# Antibody variants against a Bradyrhizobium toxin-domain protein

The target is the Novel toxin 16 domain-containing protein from Bradyrhizobium sp.

Target sequence (residues named without a prefix): MVAVQQCSDAVKNFLQNNVNQICKPYPRRCRPGDSCQSMDDRIVQFSQCANARKTIDDVCFGGGDYGHQIAYTSARQDAAICVGLTPTAHRHDDS

Starting antibody Fv (heavy chain H: and light chain L:, each numbered sequentially): VH: EVQLVESGGGLVQPGGSLRLSCAASGYTFSTYWINWVRQAPGKGLEWVGRIDHELGYAQYSGKFKGRFTISADTSKNTAYLQMNSLRAEDTAVYYCARDNGIFPWGLDVWGQGTLVTVSS VL: DIQMTQSPSSLSASVGDRVTITCRSSQSININNPLASLEWYQQKPGKAPKLLIYKASNLQSGVPSRFSGSGSGTDFTLTISSLQPEDFATYYCFQQYLSRLTFGQGTKVEIK

This is the structural model for those sequences.
Amino acid sequence: MVAVQQCSDAVKNFLQNNVNQICKPYPRRCRPGDSCQSMDDRIVQFSQCANARKTIDDVCFGGGDYGHQIAYTSARQDAAICVGLTPTAHRHDDS
Amino acid sequence: EVQLVESGGGLVQPGGSLRLSCAASGYTFSTYWINWVRQAPGKGLEWVGRIDHELGYAQYSGKFKGRFTISADTSKNTAYLQMNSLRAEDTAVYYCARDNGIFPWGLDVWGQGTLVTVSS
Amino acid sequence: DIQMTQSPSSLSASVGDRVTITCRSSQSININNPLASLEWYQQKPGKAPKLLIYKASNLQSGVPSRFSGSGSGTDFTLTISSLQPEDFATYYCFQQYLSRLTFGQGTKVEIK
Repeated sequence: MVAVQQCSDAVKNFLQNNVNQICKPYPRRCRPGDSCQSMDDRIVQFSQCANARKTIDDVCFGGGDYGHQIAYTSARQDAAICVGLTPTAHRHDDS
Repeated sequence: EVQLVESGGGLVQPGGSLRLSCAASGYTFSTYWINWVRQAPGKGLEWVGRIDHELGYAQYSGKFKGRFTISADTSKNTAYLQMNSLRAEDTAVYYCARDNGIFPWGLDVWGQGTLVTVSS
Repeated sequence: DIQMTQSPSSLSASVGDRVTITCRSSQSININNPLASLEWYQQKPGKAPKLLIYKASNLQSGVPSRFSGSGSGTDFTLTISSLQPEDFATYYCFQQYLSRLTFGQGTKVEIK
């Protein structure tokens, strides 16, 4: 599916560069046994990658670009995996 | 225009609980993290934590021992700070602030703050 | 956790003075990393903080050009080239990198 570009080339190139910089160093998925700190860091990386993908899609393609939507969904799923592995005490005090 | 408005501050006894609200308006998303920052009278700024409200995932400064919980209601575009087992040292103005929505730097919009006083 | 130490804690200056405030981090901050930032905030009594500088050297929209930021690694500097009456305030550095976010303790700039 080809979405119509709705932003200037300059804006699209800027936002695509953000996507490339934030998403290209894509971390591996969280696993049981990863440290709390590494899971928190990966959640930030996945979340910010998803945000970059959504931003360019919304601003430049009306939310209709299939490639950015798939990458957004994948990054959100990867973040959710880390969240599901994070113990409740890790998100608060270690109770 | 983008606005953040805190509410829910007031006087509470030690050991008590209080929930602060951060109502956001003038922008549509969800791609922004909402941060809580506090400032005790005469003291500096202290980052409390933040939330990605679509994911429902919050991060906290290591200084808080699980007494504070950050949550959000995406349908109301509102973040919350639940404070339990309050102590005198929690007396502060509490601000909410958002990250820049285009890239993940800079708390570019702040609320006016809401005062929490923990006193007998 | 990353510690941020500002110097000086306070200073007195006159209108027209050049003011320099430093911020030192306990760990190196790579501002070329897209998920890292060193920021400067101004706060006046009774008001919310205001973002001045992000990514160590980028001036936020609407901030006067007399403000500038520099530095890399562990050492960062905010400079006010010619202090104005409205610049008497407290200044905070702030670092963020992934899940670690920390304010410096603040620097109060007072009228001499």

All structures and binding effects described here are computed, not measured.

## Variant 1

Will H:R50F, H:P104S and L:S99V let the binder engage the target more strongly?

Result: No, less strongly, by prediction. L:S99 in CDR-L3 hydrogen-bonds to Q37 and D41, and also makes a backbone bond to D41. Valine, with no hydroxyl, keeps only the contact with D40, which probably explains the loss. Before and after, H:50 only grazes V44 and H:104 has no lasting contact.

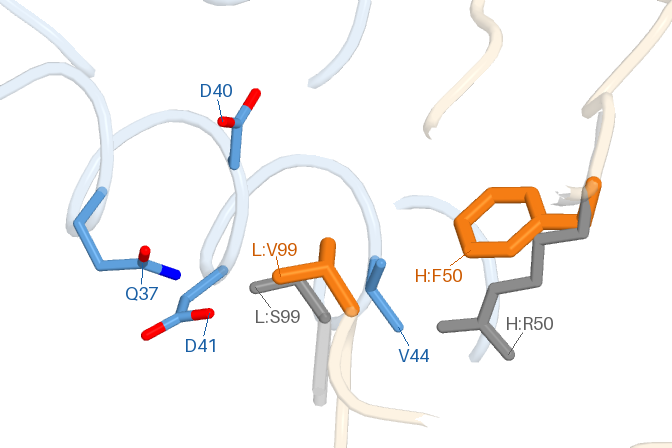
L:S99V and H:R50F near Q37, D40, D41 and V44, with old side chains gray, new ones orange and target residues blue. Each close-up shows one of several predicted models, with close polar atoms joined by dashes; the description keeps to bonds found in a majority of the models.

## Variant 2

After H:P104L and L:S99Y, does the binder bind more or less avidly?

Result: Far less avidly, the prediction suggests. Leucine at H:104 gains contacts with I22 and N51. Tyrosine at L:99 still bonds to Q37 but merely rests against D40 and D41, and H:Q59 loses its bond to the D40 backbone. The ring may be too bulky for this acidic patch, though the leucine could share the blame.

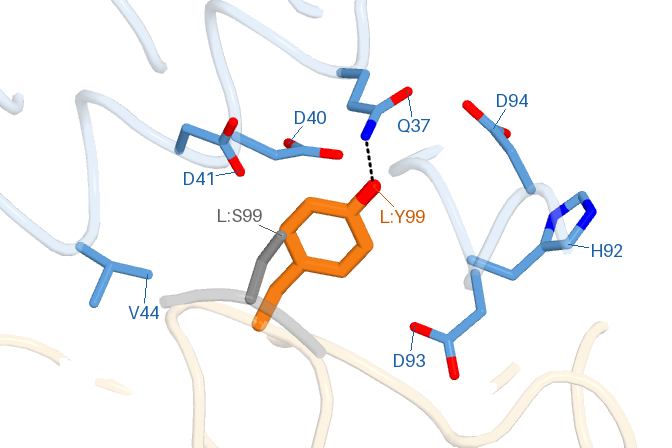
L:S99Y with Q37, D40, D41, V44 and the stretch from H92 to D94.

## Variant 3

Should we expect H:S30G and H:F103L to leave binding intact, or alter it?

Result: Predicted binding stays intact. H:S30 in CDR-H1 only brushes N51 and K54, so glycine has little to lose. In CDR-H3, leucine meets F14 as phenylalanine does, suggesting that either hydrophobic side chain serves. The salt bridge from L:R100 to D41 disappears without evident cost. The starting design remains the parent sequence.

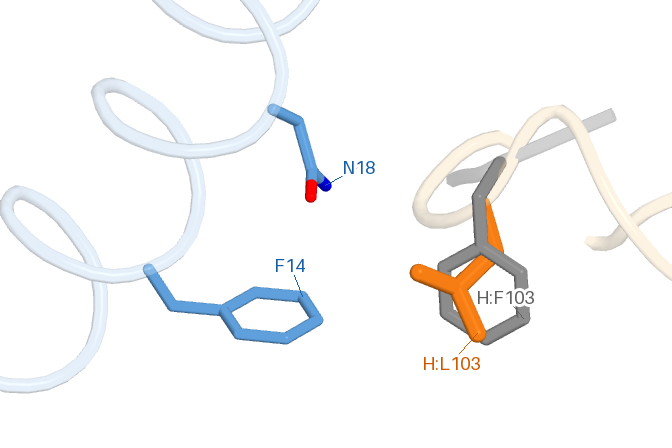
H:F103L beside F14 and N18.

## Variant 4

Do H:F103Y and L:L35F give the target a stronger partner than the parent sequence?

Result: Yes, a stronger predicted partner, and both changes carry forward. H:Y103 leaves F14 to lie against N18, Q21 and I22, and hydrogen-bonds to Q21, plausibly through its added hydroxyl. In CDR-L1, L:F35 keeps leucine's contacts with Q45 and Q48 while its broader ring reaches the nonpolar I22 and P25. Better coverage around I22 may explain the gain, but neither change is tested alone.

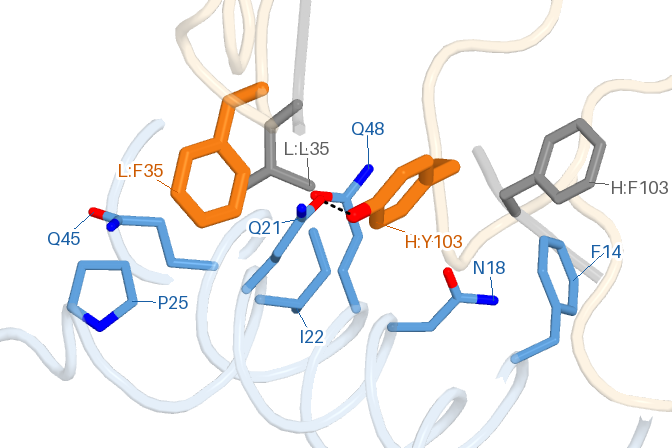
L:L35F and H:F103Y among F14, N18, Q21, I22, P25, Q45 and Q48.

## Variant 5

Will H:W33L, H:Y57D and L:L98Y strengthen the binder's hold on the target?

Result: No, the modelled hold is weaker. The smaller leucine at H:33 loses tryptophan's contacts with V44 and Q48, and L:Y98 also gives up V44. Aspartate at H:57 in CDR-H2 gains a salt bridge to R91 but loses tyrosine's hydrogen bond to D40. Uncovering V44 and placing an acid near D40 could both hurt.

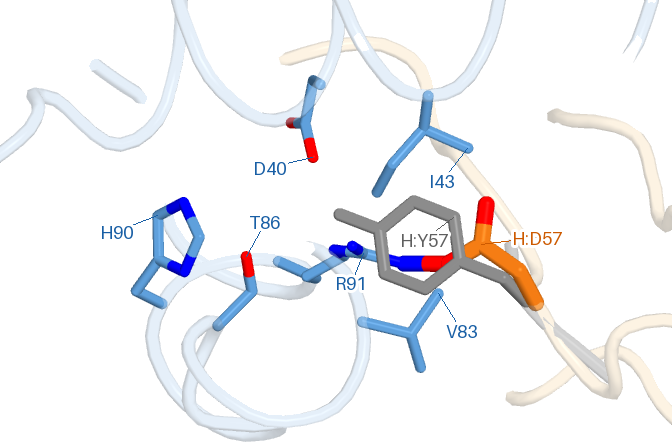
H:Y57D with D40, I43, V83 and R91.

## Variant 6

With H:S30A, H:E54K and L:L98N, is binding more or less avid?

Result: Less avid, as computed. H:A30 and H:K54 settle against K54 and R76 respectively, which their predecessors only skim, though the new lysine brings like charges together. Asparagine at L:98 bonds to Q45 but loses leucine's nonpolar contact with V44. Next door, L:S99 loses its D40 contact and its backbone bond to D41, so a disturbed CDR-L3 is a plausible cause.

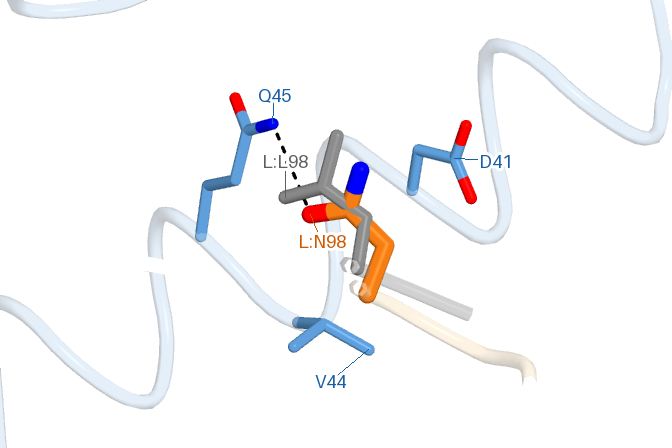
L:L98N beside D41, V44 and Q45.

## Variant 7

Should L:P34R and L:R100Q preserve binding, or shift it?

Result: They are expected to preserve it. L:P34 touches Q21, and the longer arginine also reaches K24 and bonds to the N20 backbone. Neutral glutamine at L:100 forfeits the D41 salt bridge. The binder repositions, with L:N32 gaining bonds to the Q21 and I22 backbones while L:F35 leaves Q45 and Q48 and L:L98 leaves V44. Gains and losses may cancel, and the parent sequence stays.

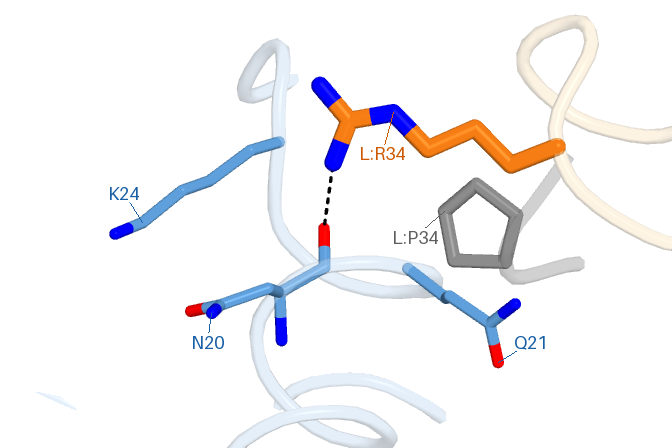
L:P34R near N20, Q21 and K24, with the old binder overlaid on the new pose.

## Variant 8

Do H:T31S, H:D52M and H:L55D make a stronger partner for the target?

Result: No, an equivalent one in the prediction, so none is kept. Methionine at H:52 loses the hydrogen bond to S47 and the salt bridge to R76. The new H:D55 takes these over, at the price of leucine's contacts with A79, A80 and V83. Apparently an acid can serve this site from either CDR-H2 position. Serine at H:31 loses threonine's hold on N51 and K54.

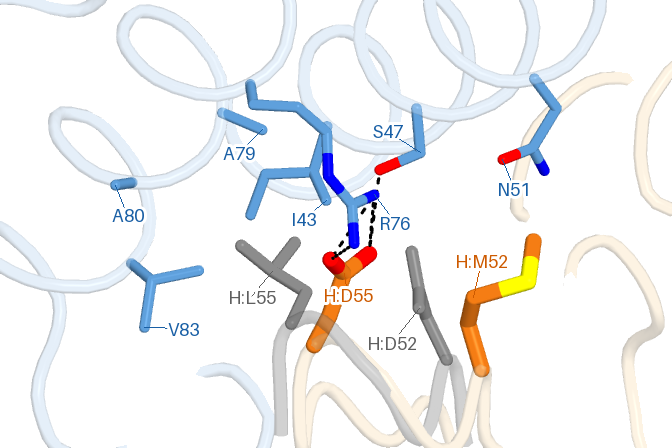
H:L55D and H:D52M with S47, N51, R76, A79, A80 and V83.

## Variant 9

Will H:Y57F and L:F35A let the binder grip the target more strongly?

Result: No, the predicted grip is far weaker. Alanine at L:35 cannot span I22, P25, Q45 and Q48 as the ring does, and scarcely reaches Q48. Phenylalanine at H:57 stays against D40, I43 and V83 and adds R91, but lacks the hydroxyl to bond with D40. Lost nonpolar coverage and the missing bond may both contribute.

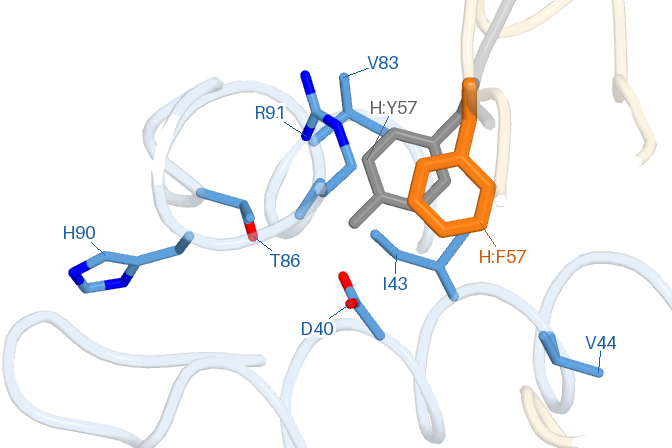
H:Y57F among D40, I43, V83 and R91.

## Variant 10

After H:G101Y, H:Y103L and L:L98R, is the target held more or less avidly?

Result: Less avidly, it seems from the model. Tyrosine at H:101 trades glycine's backbone bond to N51 for one to T55, and touches V59. Leucine at H:103 abandons N18, Q21 and I22 for F14. Arginine at L:98 bonds to Q45 but loses V44, and forms no salt bridge with D41. The new contacts apparently fail to repay those lost.

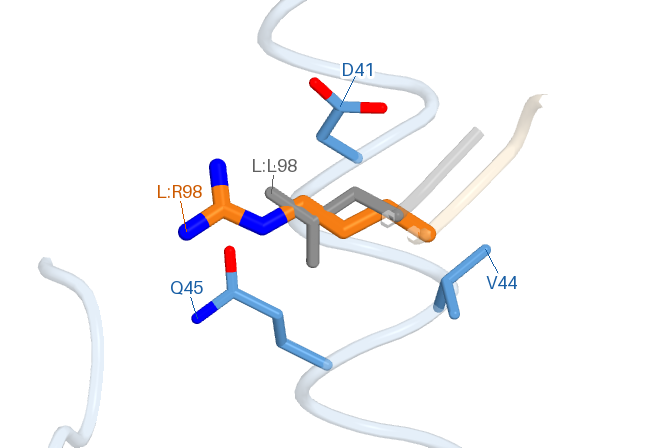
L:L98R beside D41, V44 and Q45.

## Variant 11

Should we expect H:R50L and H:G101T to leave binding as it is, or alter it?

Result: Alter it, for the worse, by prediction. Leucine at H:50 loses only a glancing contact with V44. Threonine at H:101 replaces the backbone bond to N51 with one to Q48, yet still hydrogen-bonds to N51. The salt bridge from H:D52 to R76 also goes. These contacts do not clearly explain the decline; CDR-H3 may need glycine's flexibility.

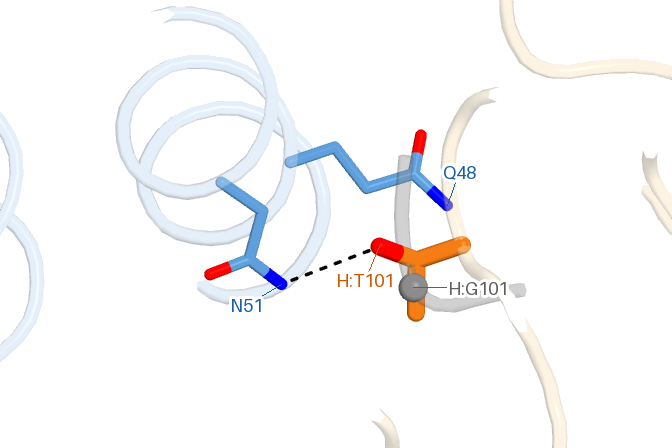
H:G101T with Q48 and N51.

## Variant 12

Do H:Y103E, L:L98I and L:S99T offer the target a stronger partner than the parent sequence?

Result: No, a weaker one, as modelled. Glutamate at H:103 lies against F14, giving up tyrosine's contacts with N18, Q21 and I22. The CDR-L3 changes are conservative, yet isoleucine loses Q45, and threonine loses the backbone bond to D41 while keeping serine's other bonds. Side chains that branch near the backbone may fit this loop poorly, though the lost tyrosine could be enough.

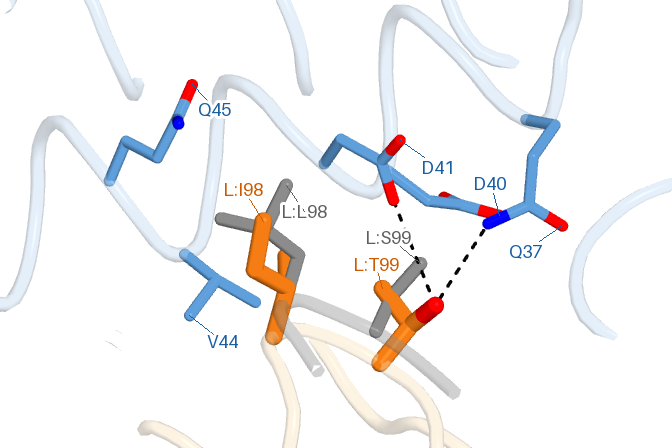
L:S99T and L:L98I with Q37, D40, D41, V44 and Q45.

## Variant 13

Will H:L55Y and H:Y57K help the binder engage more strongly?

Result: No, computed engagement is weaker. Tyrosine at H:55 adds hydrogen bonding to R76 and keeps A79 and A80, but loses V83. Lysine at H:57 still lies along I43 and V83 but, despite its complementary charge, does not engage D40. A rigid ring probably positions a hydrogen-bond donor there better than a flexible chain.

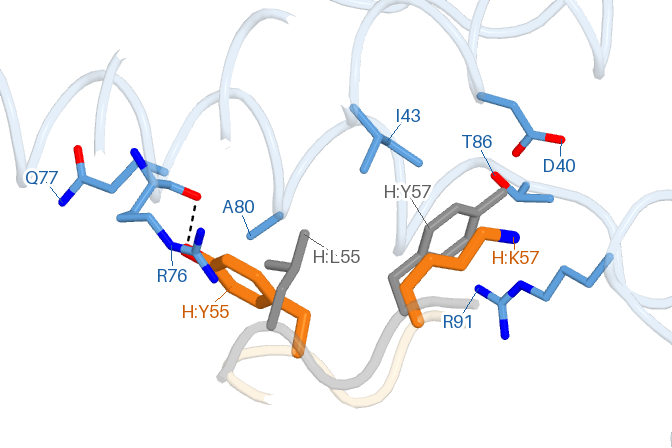
H:L55Y and H:Y57K near D40, I43, R76 and A80.

## Variant 14

After H:I102V, H:W105Q and L:N30D, does the binder bind more or less avidly?

Result: More avidly, the prediction suggests, and all three changes join the parent sequence. The shorter valine at H:102 keeps N51 and A52, releases T55 and gains a backbone bond to Q48. Glutamine at H:105 drops tryptophan's contact with F14, and L:30 has no lasting contact in either form. Elsewhere H:Q59 settles against D40, while H:T31 loses its backbone bond to N51 and H:D52 its salt bridge to R76. A slimmer CDR-H3 may seat better, but the contacts leave the cause open.

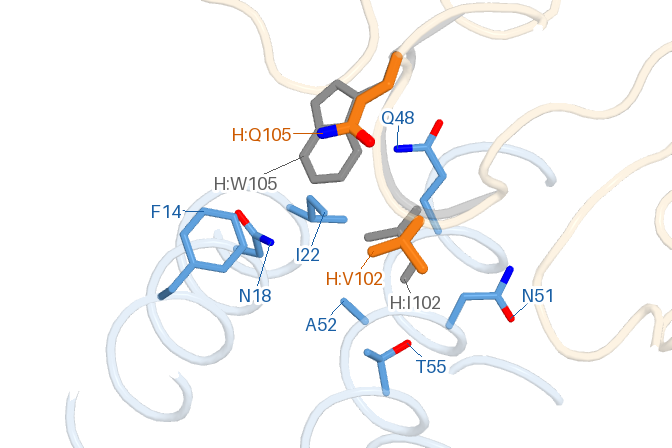
H:I102V and H:W105Q with F14, Q48, N51, A52 and T55.

## Variant 15

Should H:Y32H, H:D52I and H:E54D leave binding intact, or shift it?

Result: Modelled binding stays intact, and the parent sequence is retained. Nonpolar isoleucine at H:52 cannot keep the bond to S47. Aspartate at H:54 exchanges a bond to Y72 for a salt bridge and backbone bond to R76, which may compensate. H:32 makes no stable contact either way. H:W33 gains V44, S47 and Q48, while H:V102 loses its bond to Q48.

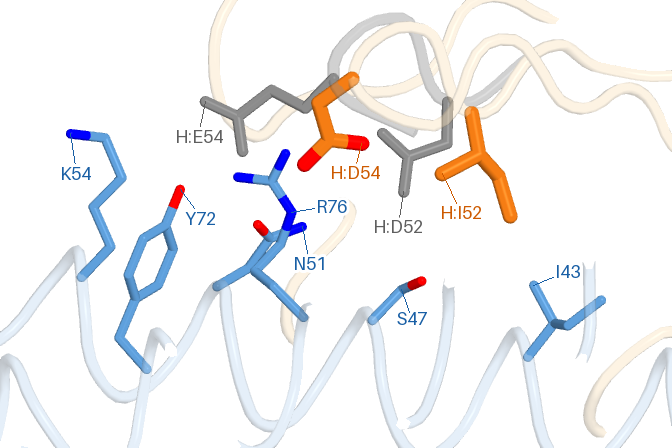
H:E54D and H:D52I near I43, S47, Y72 and R76.

## Variant 16

Do L:P34R and L:F35Y give the target a stronger partner?

Result: No, a weaker predicted partner. Arginine at L:34 leaves Q21 and I22 to bond with the K24 backbone. Tyrosine at L:35 touches Q21 and I22 but loses P25, Q45 and Q48. The binder shifts, and H:D52 loses its bond to S47. Since L:P34R is tolerated in variant 7, the added hydroxyl is a suspect, although the sequence context differs.

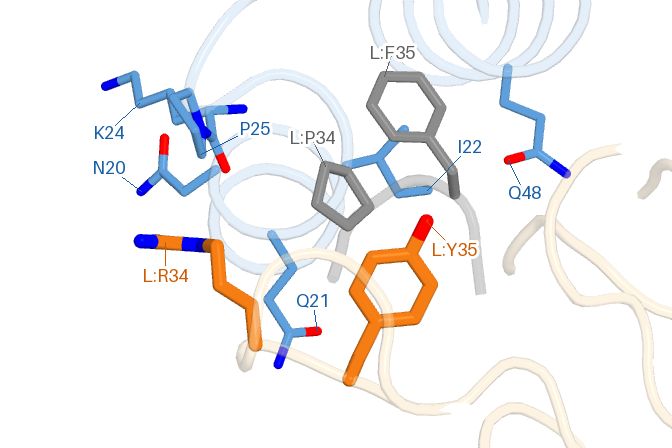
L:P34R and L:F35Y near Q21, I22, K24, P25 and Q48, with the old binder overlaid on the new pose.

## The final design

Variant 14 is the best overall. It differs from the start by H:I102V, H:F103Y, H:W105Q, L:N30D and L:L35F, and is predicted to bind better, with a confidently modelled interface.

Final sequence: VH: EVQLVESGGGLVQPGGSLRLSCAASGYTFSTYWINWVRQAPGKGLEWVGRIDHELGYAQYSGKFKGRFTISADTSKNTAYLQMNSLRAEDTAVYYCARDNGVYPQGLDVWGQGTLVTVSS VL: DIQMTQSPSSLSASVGDRVTITCRSSQSIDINNPFASLEWYQQKPGKAPKLLIYKASNLQSGVPSRFSGSGSGTDFTLTISSLQPEDFATYYCFQQYLSRLTFGQGTKVEIK

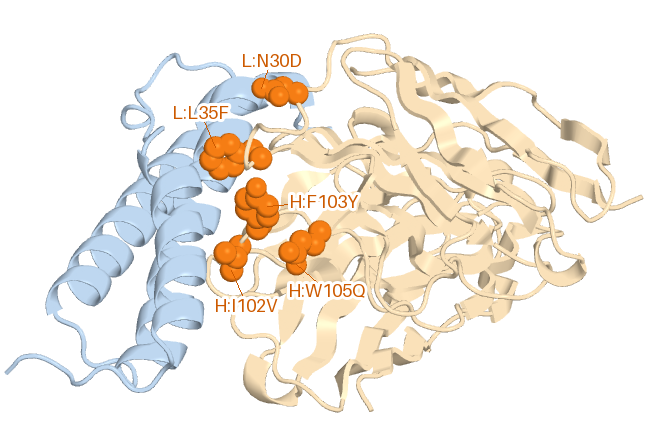
The whole final complex, with the target pale blue, the binder pale orange and side chains that differ from the start as orange spheres.

## What the target wants from a binder

Every variant combines changes, so preferences at single positions are inferences.

At the acidic patch of D40 and D41, the predictions favor well-placed hydroxyls: a small serine at L:99, and a tyrosine at H:57 whose ring also covers I43 and V83. Leucine suits L:98, against V44 and Q45. Every variant replacing one of these three fares worse, even when it offers a positive charge.

Around I22, the predictions favor aromatic rings, with phenylalanine at L:35 reaching P25 and tyrosine at H:103. Along Q48, N51 and A52, they favor a compact CDR-H3 with glycine at H:101 and valine at H:102, the latter tested only alongside H:Q105 and L:D30.

There is more freedom at H:52, H:54 and L:100, where salt bridges can move or vanish without predicted cost. The changes to avoid are those that shrink L:35 to alanine, enlarge L:99 or H:101, or break the hydrogen bonds from H:57 and L:99 to D40 and D41.